User: The target is a universal stress protein from Candidatus Borrarchaeum sp.

Target sequence: MYTKILVPIDGSKIALKAAGHAINMAKQMNAELVILYVAPETEDTRTRKQLFGDAALEEEIAKFSELFGKSYIKEVERICSTKDVKMHTMIIRGKPGPKIIEEAKKEDIDLIVMGRKSEMTETMQLGPAARYVAEHSKCPVLIITLSAPDFC

Starting minibinder: QITVTPPEKPGGSIRVNIDGIELYIPGKLISSSPKMIKRLEKALKEAKNSKDPVAEIIKAVNKELEKQ

A model of the two together, with the target as the first chain:
Amino acid sequence: MYTKILVPIDGSKIALKAAGHAINMAKQMNAELVILYVAPETEDTRTRKQLFGDAALEEEIAKFSELFGKSYIKEVERICSTKDVKMHTMIIRGKPGPKIIEEAKKEDIDLIVMGRKSEMTETMQLGPAARYVAEHSKCPVLIITLSAPDFC
Amino acid sequence: QITVTPPEKPGGSIRVNIDGIELYIPGKLISSSPKMIKRLEKALKEAKNSKDPVAEIIKAVNKELEKQ
Repeated sequence: MYTKILVPIDGSKIALKAAGHAINMAKQMNAELVILYVAPETEDTRTRKQLFGDAALEEEIAKFSELFGKSYIKEVERICSTKDVKMHTMIIRGKPGPKIIEEAKKEDIDLIVMGRKSEMTETMQLGPAARYVAEHSKCPVLIITLSAPDFC
Repeated sequence: QITVTPPEKPGGSIRVNIDGIELYIPGKLISSSPKMIKRLEKALKEAKNSKDPVAEIIKAVNKELEKQ
């Protein structure tokens, strides 16, 4: 029985499609939805130095990442505002795969629904975050592809 | 079309493909024996004909997990 569903999002079309499926399932199963945005923390230190230069500017980059996360979460809320689904939202910083697994444990998640990857091709293997989650999850993981039907 | 694939490595996940949607079931949750694979395939075929095949397939998987 699924009572809590985790939906990692990253602003991509496929993540929004995955959120639509998760919202539909949460409605049917009377489950709570946890929407998670993981703001990338700093793997692009070289890129940040070229654009911003110092630690004070790193805080501005973090603020922009969090603002994008709020925008993406609001889009999910807008898509499903009429579904009457209990929803909890989170923004955290870190590496997506590991953070998704960490939060799934903390929140006692019993189903993860996420997109396959950014939409290069349907023939590509799982993206890095999805692969990590599929390999390390203690609950079932539903991977949504571009060919899947839209919900919401 | 539903396919159920056993894990590539011992302790890996069972993979279920449902018309381009993939479900990964951790090996800790469910046996990957040939017998269990057949049971999953049968249960999932019954669920696929429903009004909302994806949701019913997820429910069917949960039902088989509870039998473990």

All structures and binding outcomes here are predictions, with no experimental measurements behind them.

What does Y24Q/A55N do to the binder?

Expert: Predicted affinity decreases sharply, and no reliable pose emerges. Binder Y24 lies against target L126, A134 and I143, whereas binder A55 only grazes the target. Losing the aromatic ring is the likelier cause, though neither substitution is isolated.

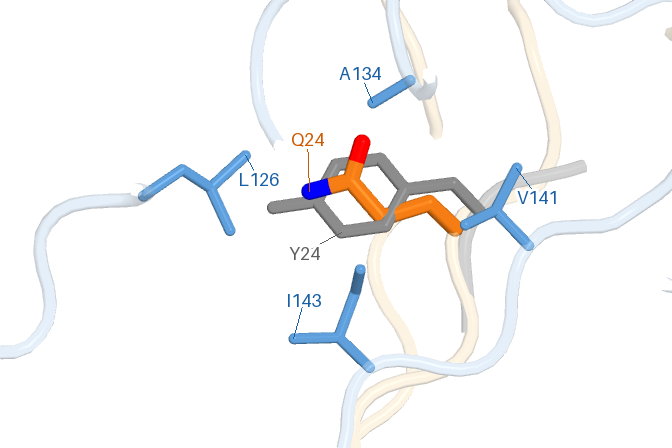
Y24Q near target L126, A134 and I143, with the old side chain gray, the new one orange and target residues blue. In every panel, a dashed line is a polar contact in that particular model; the discussion ignores those that don't recur across predictions.

User: What about I21K/A55K?

Expert: This variant is expected to be a much weaker binder, with no dependable placement. Binder I21 sits against target L142, I144 and A148, a nonpolar patch that may suit lysine poorly, although A55K could contribute too.

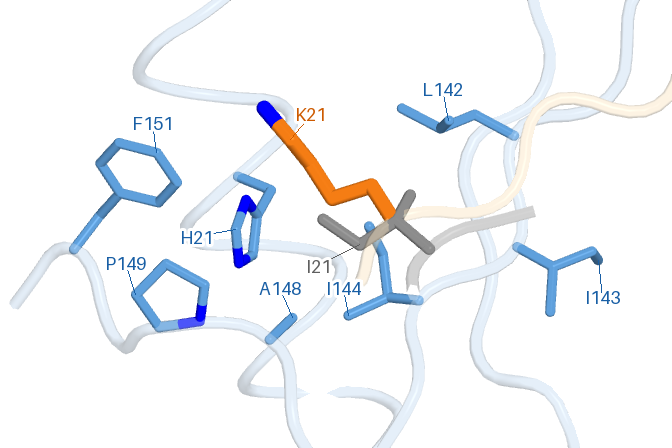
I21K beside target L142, I144 and A148.

User: And Y24P/E66Y?

Expert: Predicted affinity falls steeply, leaving the pose uncertain. Binder Y24 pairs its backbone with target V141, and binder E66 hydrogen-bonds to the backbone of target M1. Proline lacks both an aromatic ring and an amide hydrogen, so it plausibly disrupts packing and strand pairing.

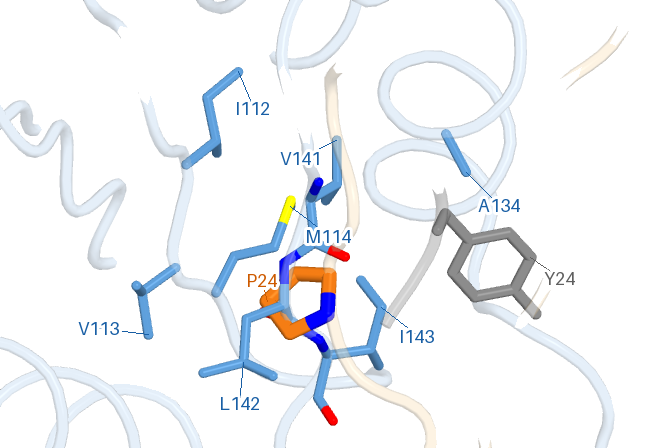
Y24P laid onto the parent's pose, near target A134, V141 and I143.

User: How does P26G/N62R fare?

Expert: Predicted affinity decreases. Glycine gives up binder P26's contacts with target K138 and C139. Binder R62 still rests against target M1 and Y2 but loses asparagine's hydrogen bond to the M1 backbone. New packing elsewhere apparently fails to compensate.

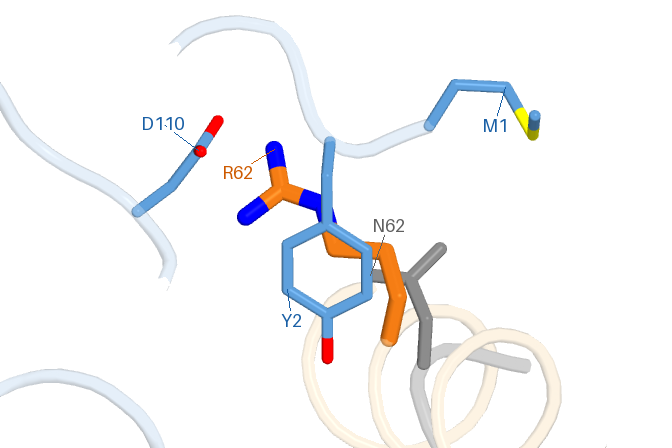
N62R with target M1, Y2 and D110.

User: What happens with Y24N/L29H?

Expert: A much weaker binder is expected, with no convincing pose. Polar side chains replace both the binder's Y24 ring and its L29, which covers target C139 and P140. Either loss of nonpolar contact could matter.

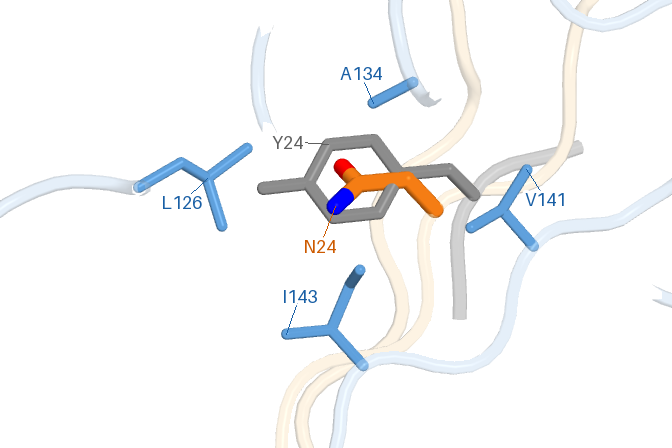
Y24N laid onto the parent's pose, near target L126, A134 and I143.

User: What about I58K alone?

Expert: Predicted affinity drops sharply, and the binder cannot be placed reliably. Its I58, on the second helix, nestles among target Y2, M29 and L142. Burying a charge in that hydrophobic pocket is probably costly.

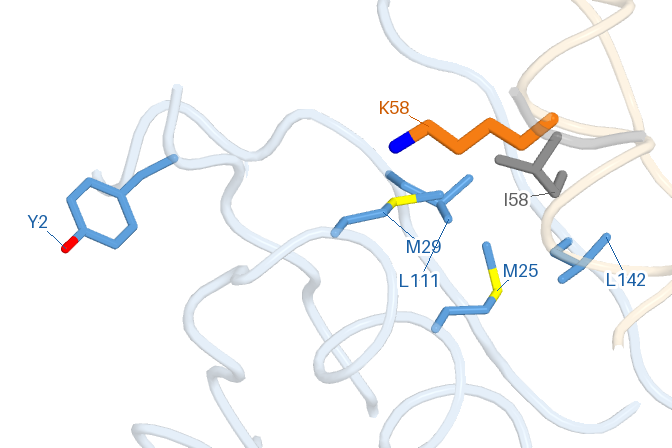
I58K among target Y2, M29 and L142.

User: And K28E/I58Q?

Expert: This is also expected to bind far more weakly, with no trustworthy pose. Binder loop residue K28 only brushes target K138, so suspicion falls mainly on glutamine, which is uncharged but may still be too polar for the pocket.

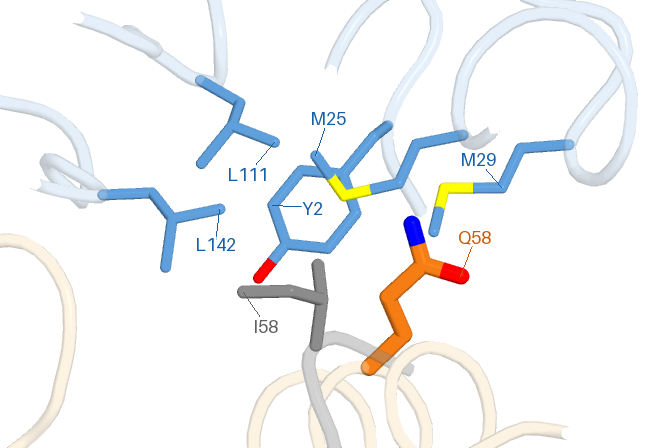
I58Q laid onto the parent's pose, among target Y2, M29 and L142.

User: What does K28L/D52Y do?

Expert: Predicted affinity decreases greatly, and the pose is unresolved. Binder loop residue D52 hydrogen-bonds to target N24 and Q28. Bulky tyrosine probably cannot reproduce those bonds, though its effect is not separated from K28L's.

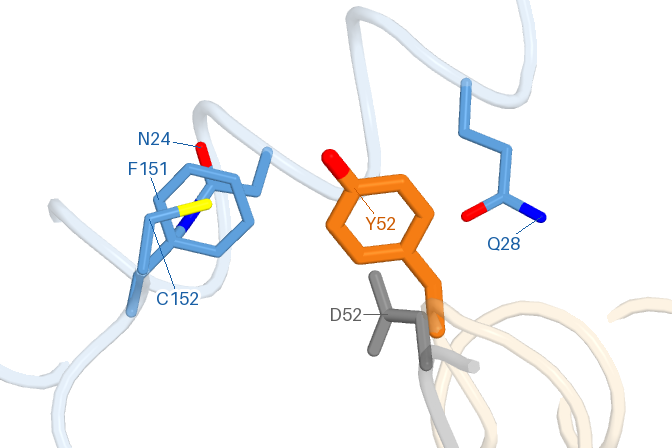
D52Y beside target N24 and Q28.

User: How about I58L?

Expert: Predicted affinity increases, and this becomes the parent sequence. Binder L58 keeps the backbone hydrogen bond to target Y2 and the packing against Y2 and M29, while trading target L142 for M25 and L111. Binder V54 picks up L142, although binder K59 loses target M29. Leucine branches farther from the backbone than isoleucine, which may fit this pocket better.

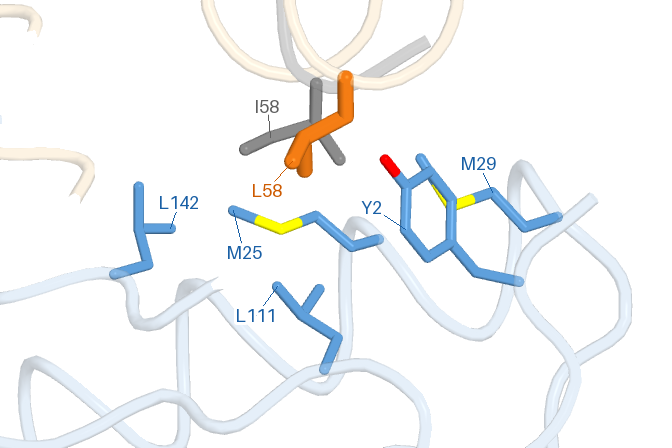
I58L among target Y2, M25, M29, L111 and L142.

User: On that parent sequence, what does S13I/K28E/A55E do?

Expert: It is expected to be a much weaker binder. Binder I13 gains contact with target E135, and binder E28 forms a salt bridge with target K138. However, binder D52 loses its hydrogen bonds to target N24 and Q28, which may outweigh those gains. Binder E55, like alanine, only skims the target.

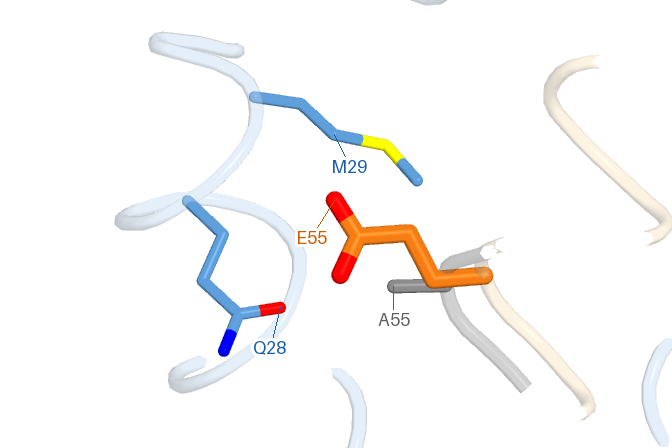
A55E near target Q28 and M29.

User: And I21F/L23Y/K59L?

Expert: Predicted affinity decreases sharply. Binder F21 adds target P149, and binder L59 reaches target M29. Binder Y23 keeps leucine's contact with target L142, adds P140 and V141, and hydrogen-bonds to target Y2. Binder V54 loses L142, but the contacts are mostly gains and do not explain the result.

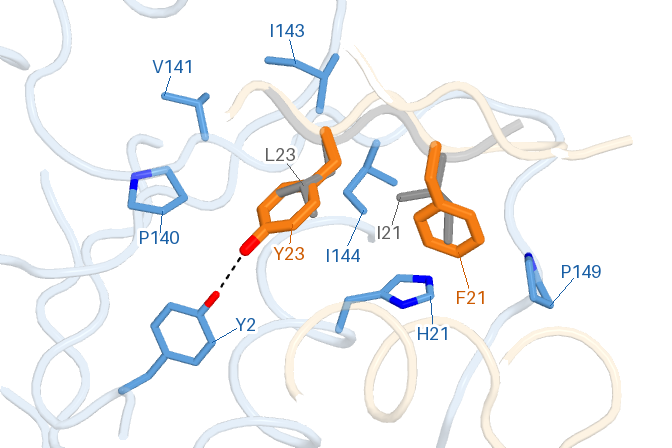
I21F/L23Y near target Y2, P140, V141 and P149.

User: What about L23Y/K28E?

Expert: Far weaker binding is predicted, without a reliable pose. Binder L23 rests on target L142, and the larger tyrosine may fit poorly in this arrangement. The preceding variant is consistent with that, but neither isolates it.

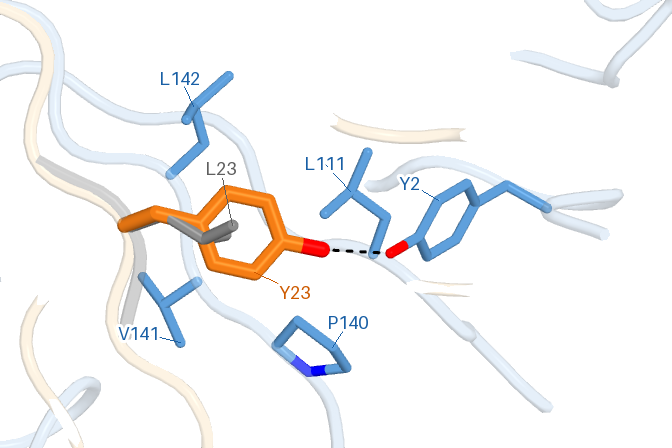
L23Y near target Y2, P140 and L142.

User: How does I21R/K28E/I30L fare?

Expert: It is expected to be a stronger binder, and all three substitutions join I58L in the parent sequence. Binder R21 keeps target H21, I144 and A148 and exchanges L142 for P149, perhaps packing with its long stem while its charge stays exposed. Binder E28 grazes target K138, binder L30 makes no lasting contact, and binder L58 gains target P140. No single substitution can take the credit.

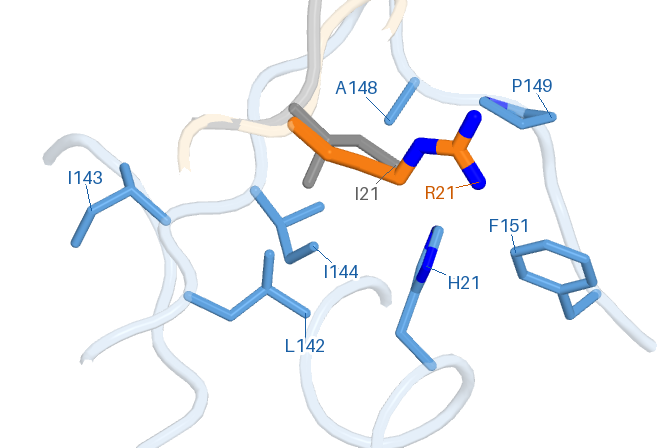
I21R beside target H21, I144, A148 and P149.

User: What happens with L23Y/P26G?

Expert: Predicted affinity increases, making this the parent sequence. The pose shifts: binder position 23 leaves target L142 for I144 and A148. Where proline lay against target K138 and C139, binder G26 pairs its backbone with target V141, and binder Y24 now pairs with target I143. The backbone of binder E22 bonds to target T145 and S147, as binder G20 releases T145.

Both substitutions appear in earlier variants predicted to be weaker. Here, replacing proline frees a backbone amide, which may let the strand slide into a register that accommodates tyrosine.

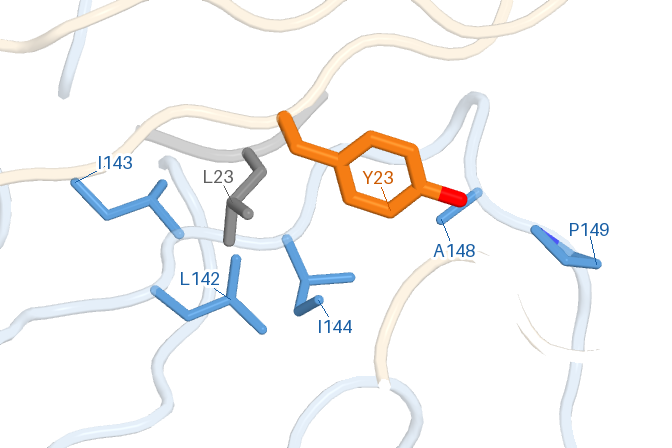
L23Y with the old binder laid onto the new pose, near target L142, I144 and A148.

User: And E22K/Y24L/V61T?

Expert: A large decrease in affinity is predicted. Binder K22 keeps its backbone bonds and adds contact with target M124. Binder L24 stays paired but loses tyrosine's hydrogen bond to the M124 backbone and its packing against target T145. Binder T61 scarcely reaches target P140, which valine covers. Either set of losses could be responsible.

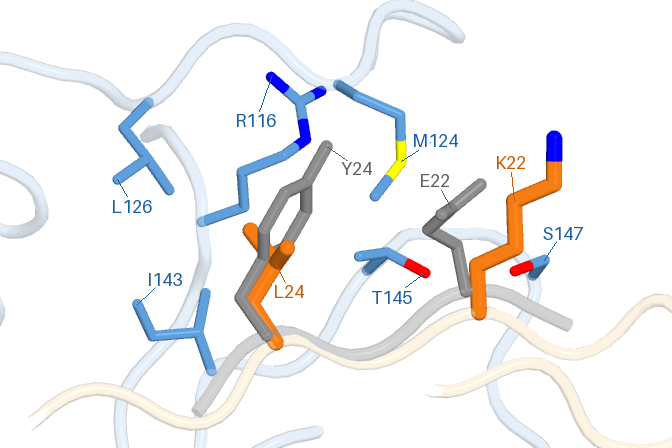
E22K/Y24L near target M124, L126, I143 and T145.

User: What does A55E do alone?

Expert: Predicted affinity is essentially unchanged, so the parent sequence stays. Alanine and glutamate both lie against target M25, suggesting that the charge can remain exposed. The pose has shifted since S13I/K28E/A55E, so this does not settle glutamate's role there.

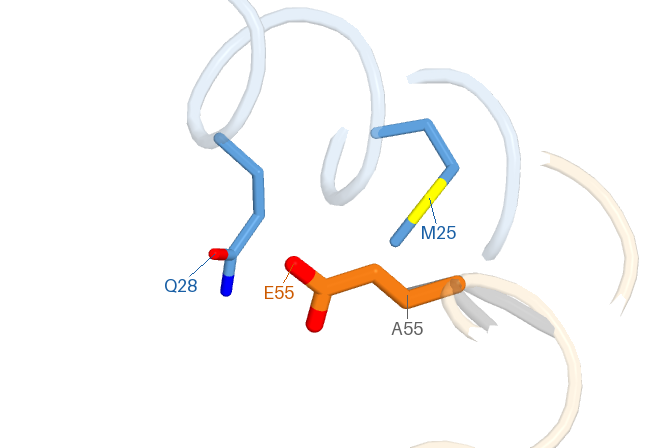
A55E beside target M25 and Q28.

User: How about S13T/G26A/L29F?

Expert: This variant is expected to be a weaker binder. Binder T13 remains peripheral, while binder position 29 moves from target K138 to C139 and P140. Binder A26 stays paired with target V141 and touches A134, but binder G27 loses its backbone bond to A134. The added methyl or the larger ring may displace this loop.

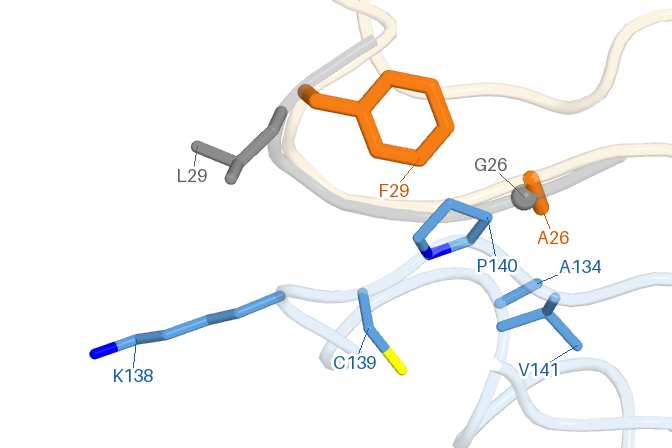
G26A/L29F near target A134, K138, C139, P140 and V141.

User: Which design is best overall?

Expert: The one carrying I21R/L23Y/P26G/K28E/I30L/I58L. It has a confidently modelled interface and is expected to be a much stronger binder than the starting design.

Final sequence: QITVTPPEKPGGSIRVNIDGREYYIGGELLSSSPKMIKRLEKALKEAKNSKDPVAEILKAVNKELEKQ

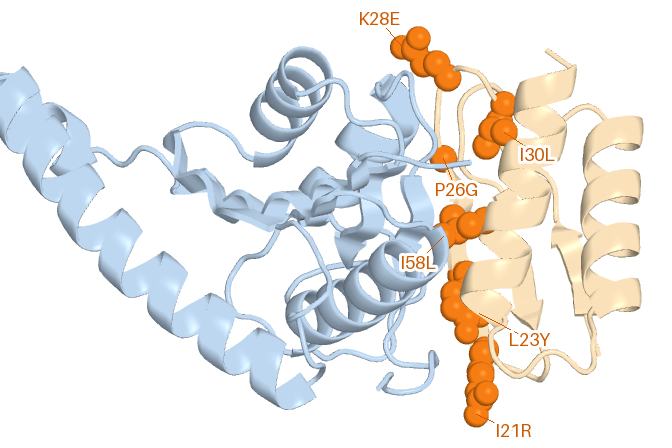
The final complex, with the target pale blue, the binder pale orange and side chains that differ from the start as orange spheres.

User: What does this target want from a binder?

Expert: The predictions favor a strand paired with target V141 and I143, backed by a helix supplying hydrophobic side chains. The clearest preference is leucine at binder position 58, among target Y2, M25, M29, L111 and L142. Nearby, binder V61 and L65 cover target P140, binder N62 meets target M1 and Y2, and binder D52 hydrogen-bonds to target N24 and Q28.

On the binder's strand, they favor Y24, which offers both ring packing and a hydrogen bond. Binder R21, Y23 and G26 are supported only in combination, as is E28, which ends up salt-bridged to target K138.

The predictions argue against lysine at binder position 58 and, less directly, against glutamine there, replacing Y24 or D52, or adding bulk around G26 and L29. Extra contacts alone do not ensure higher predicted affinity, and a side chain's value appears to depend on the strand's register.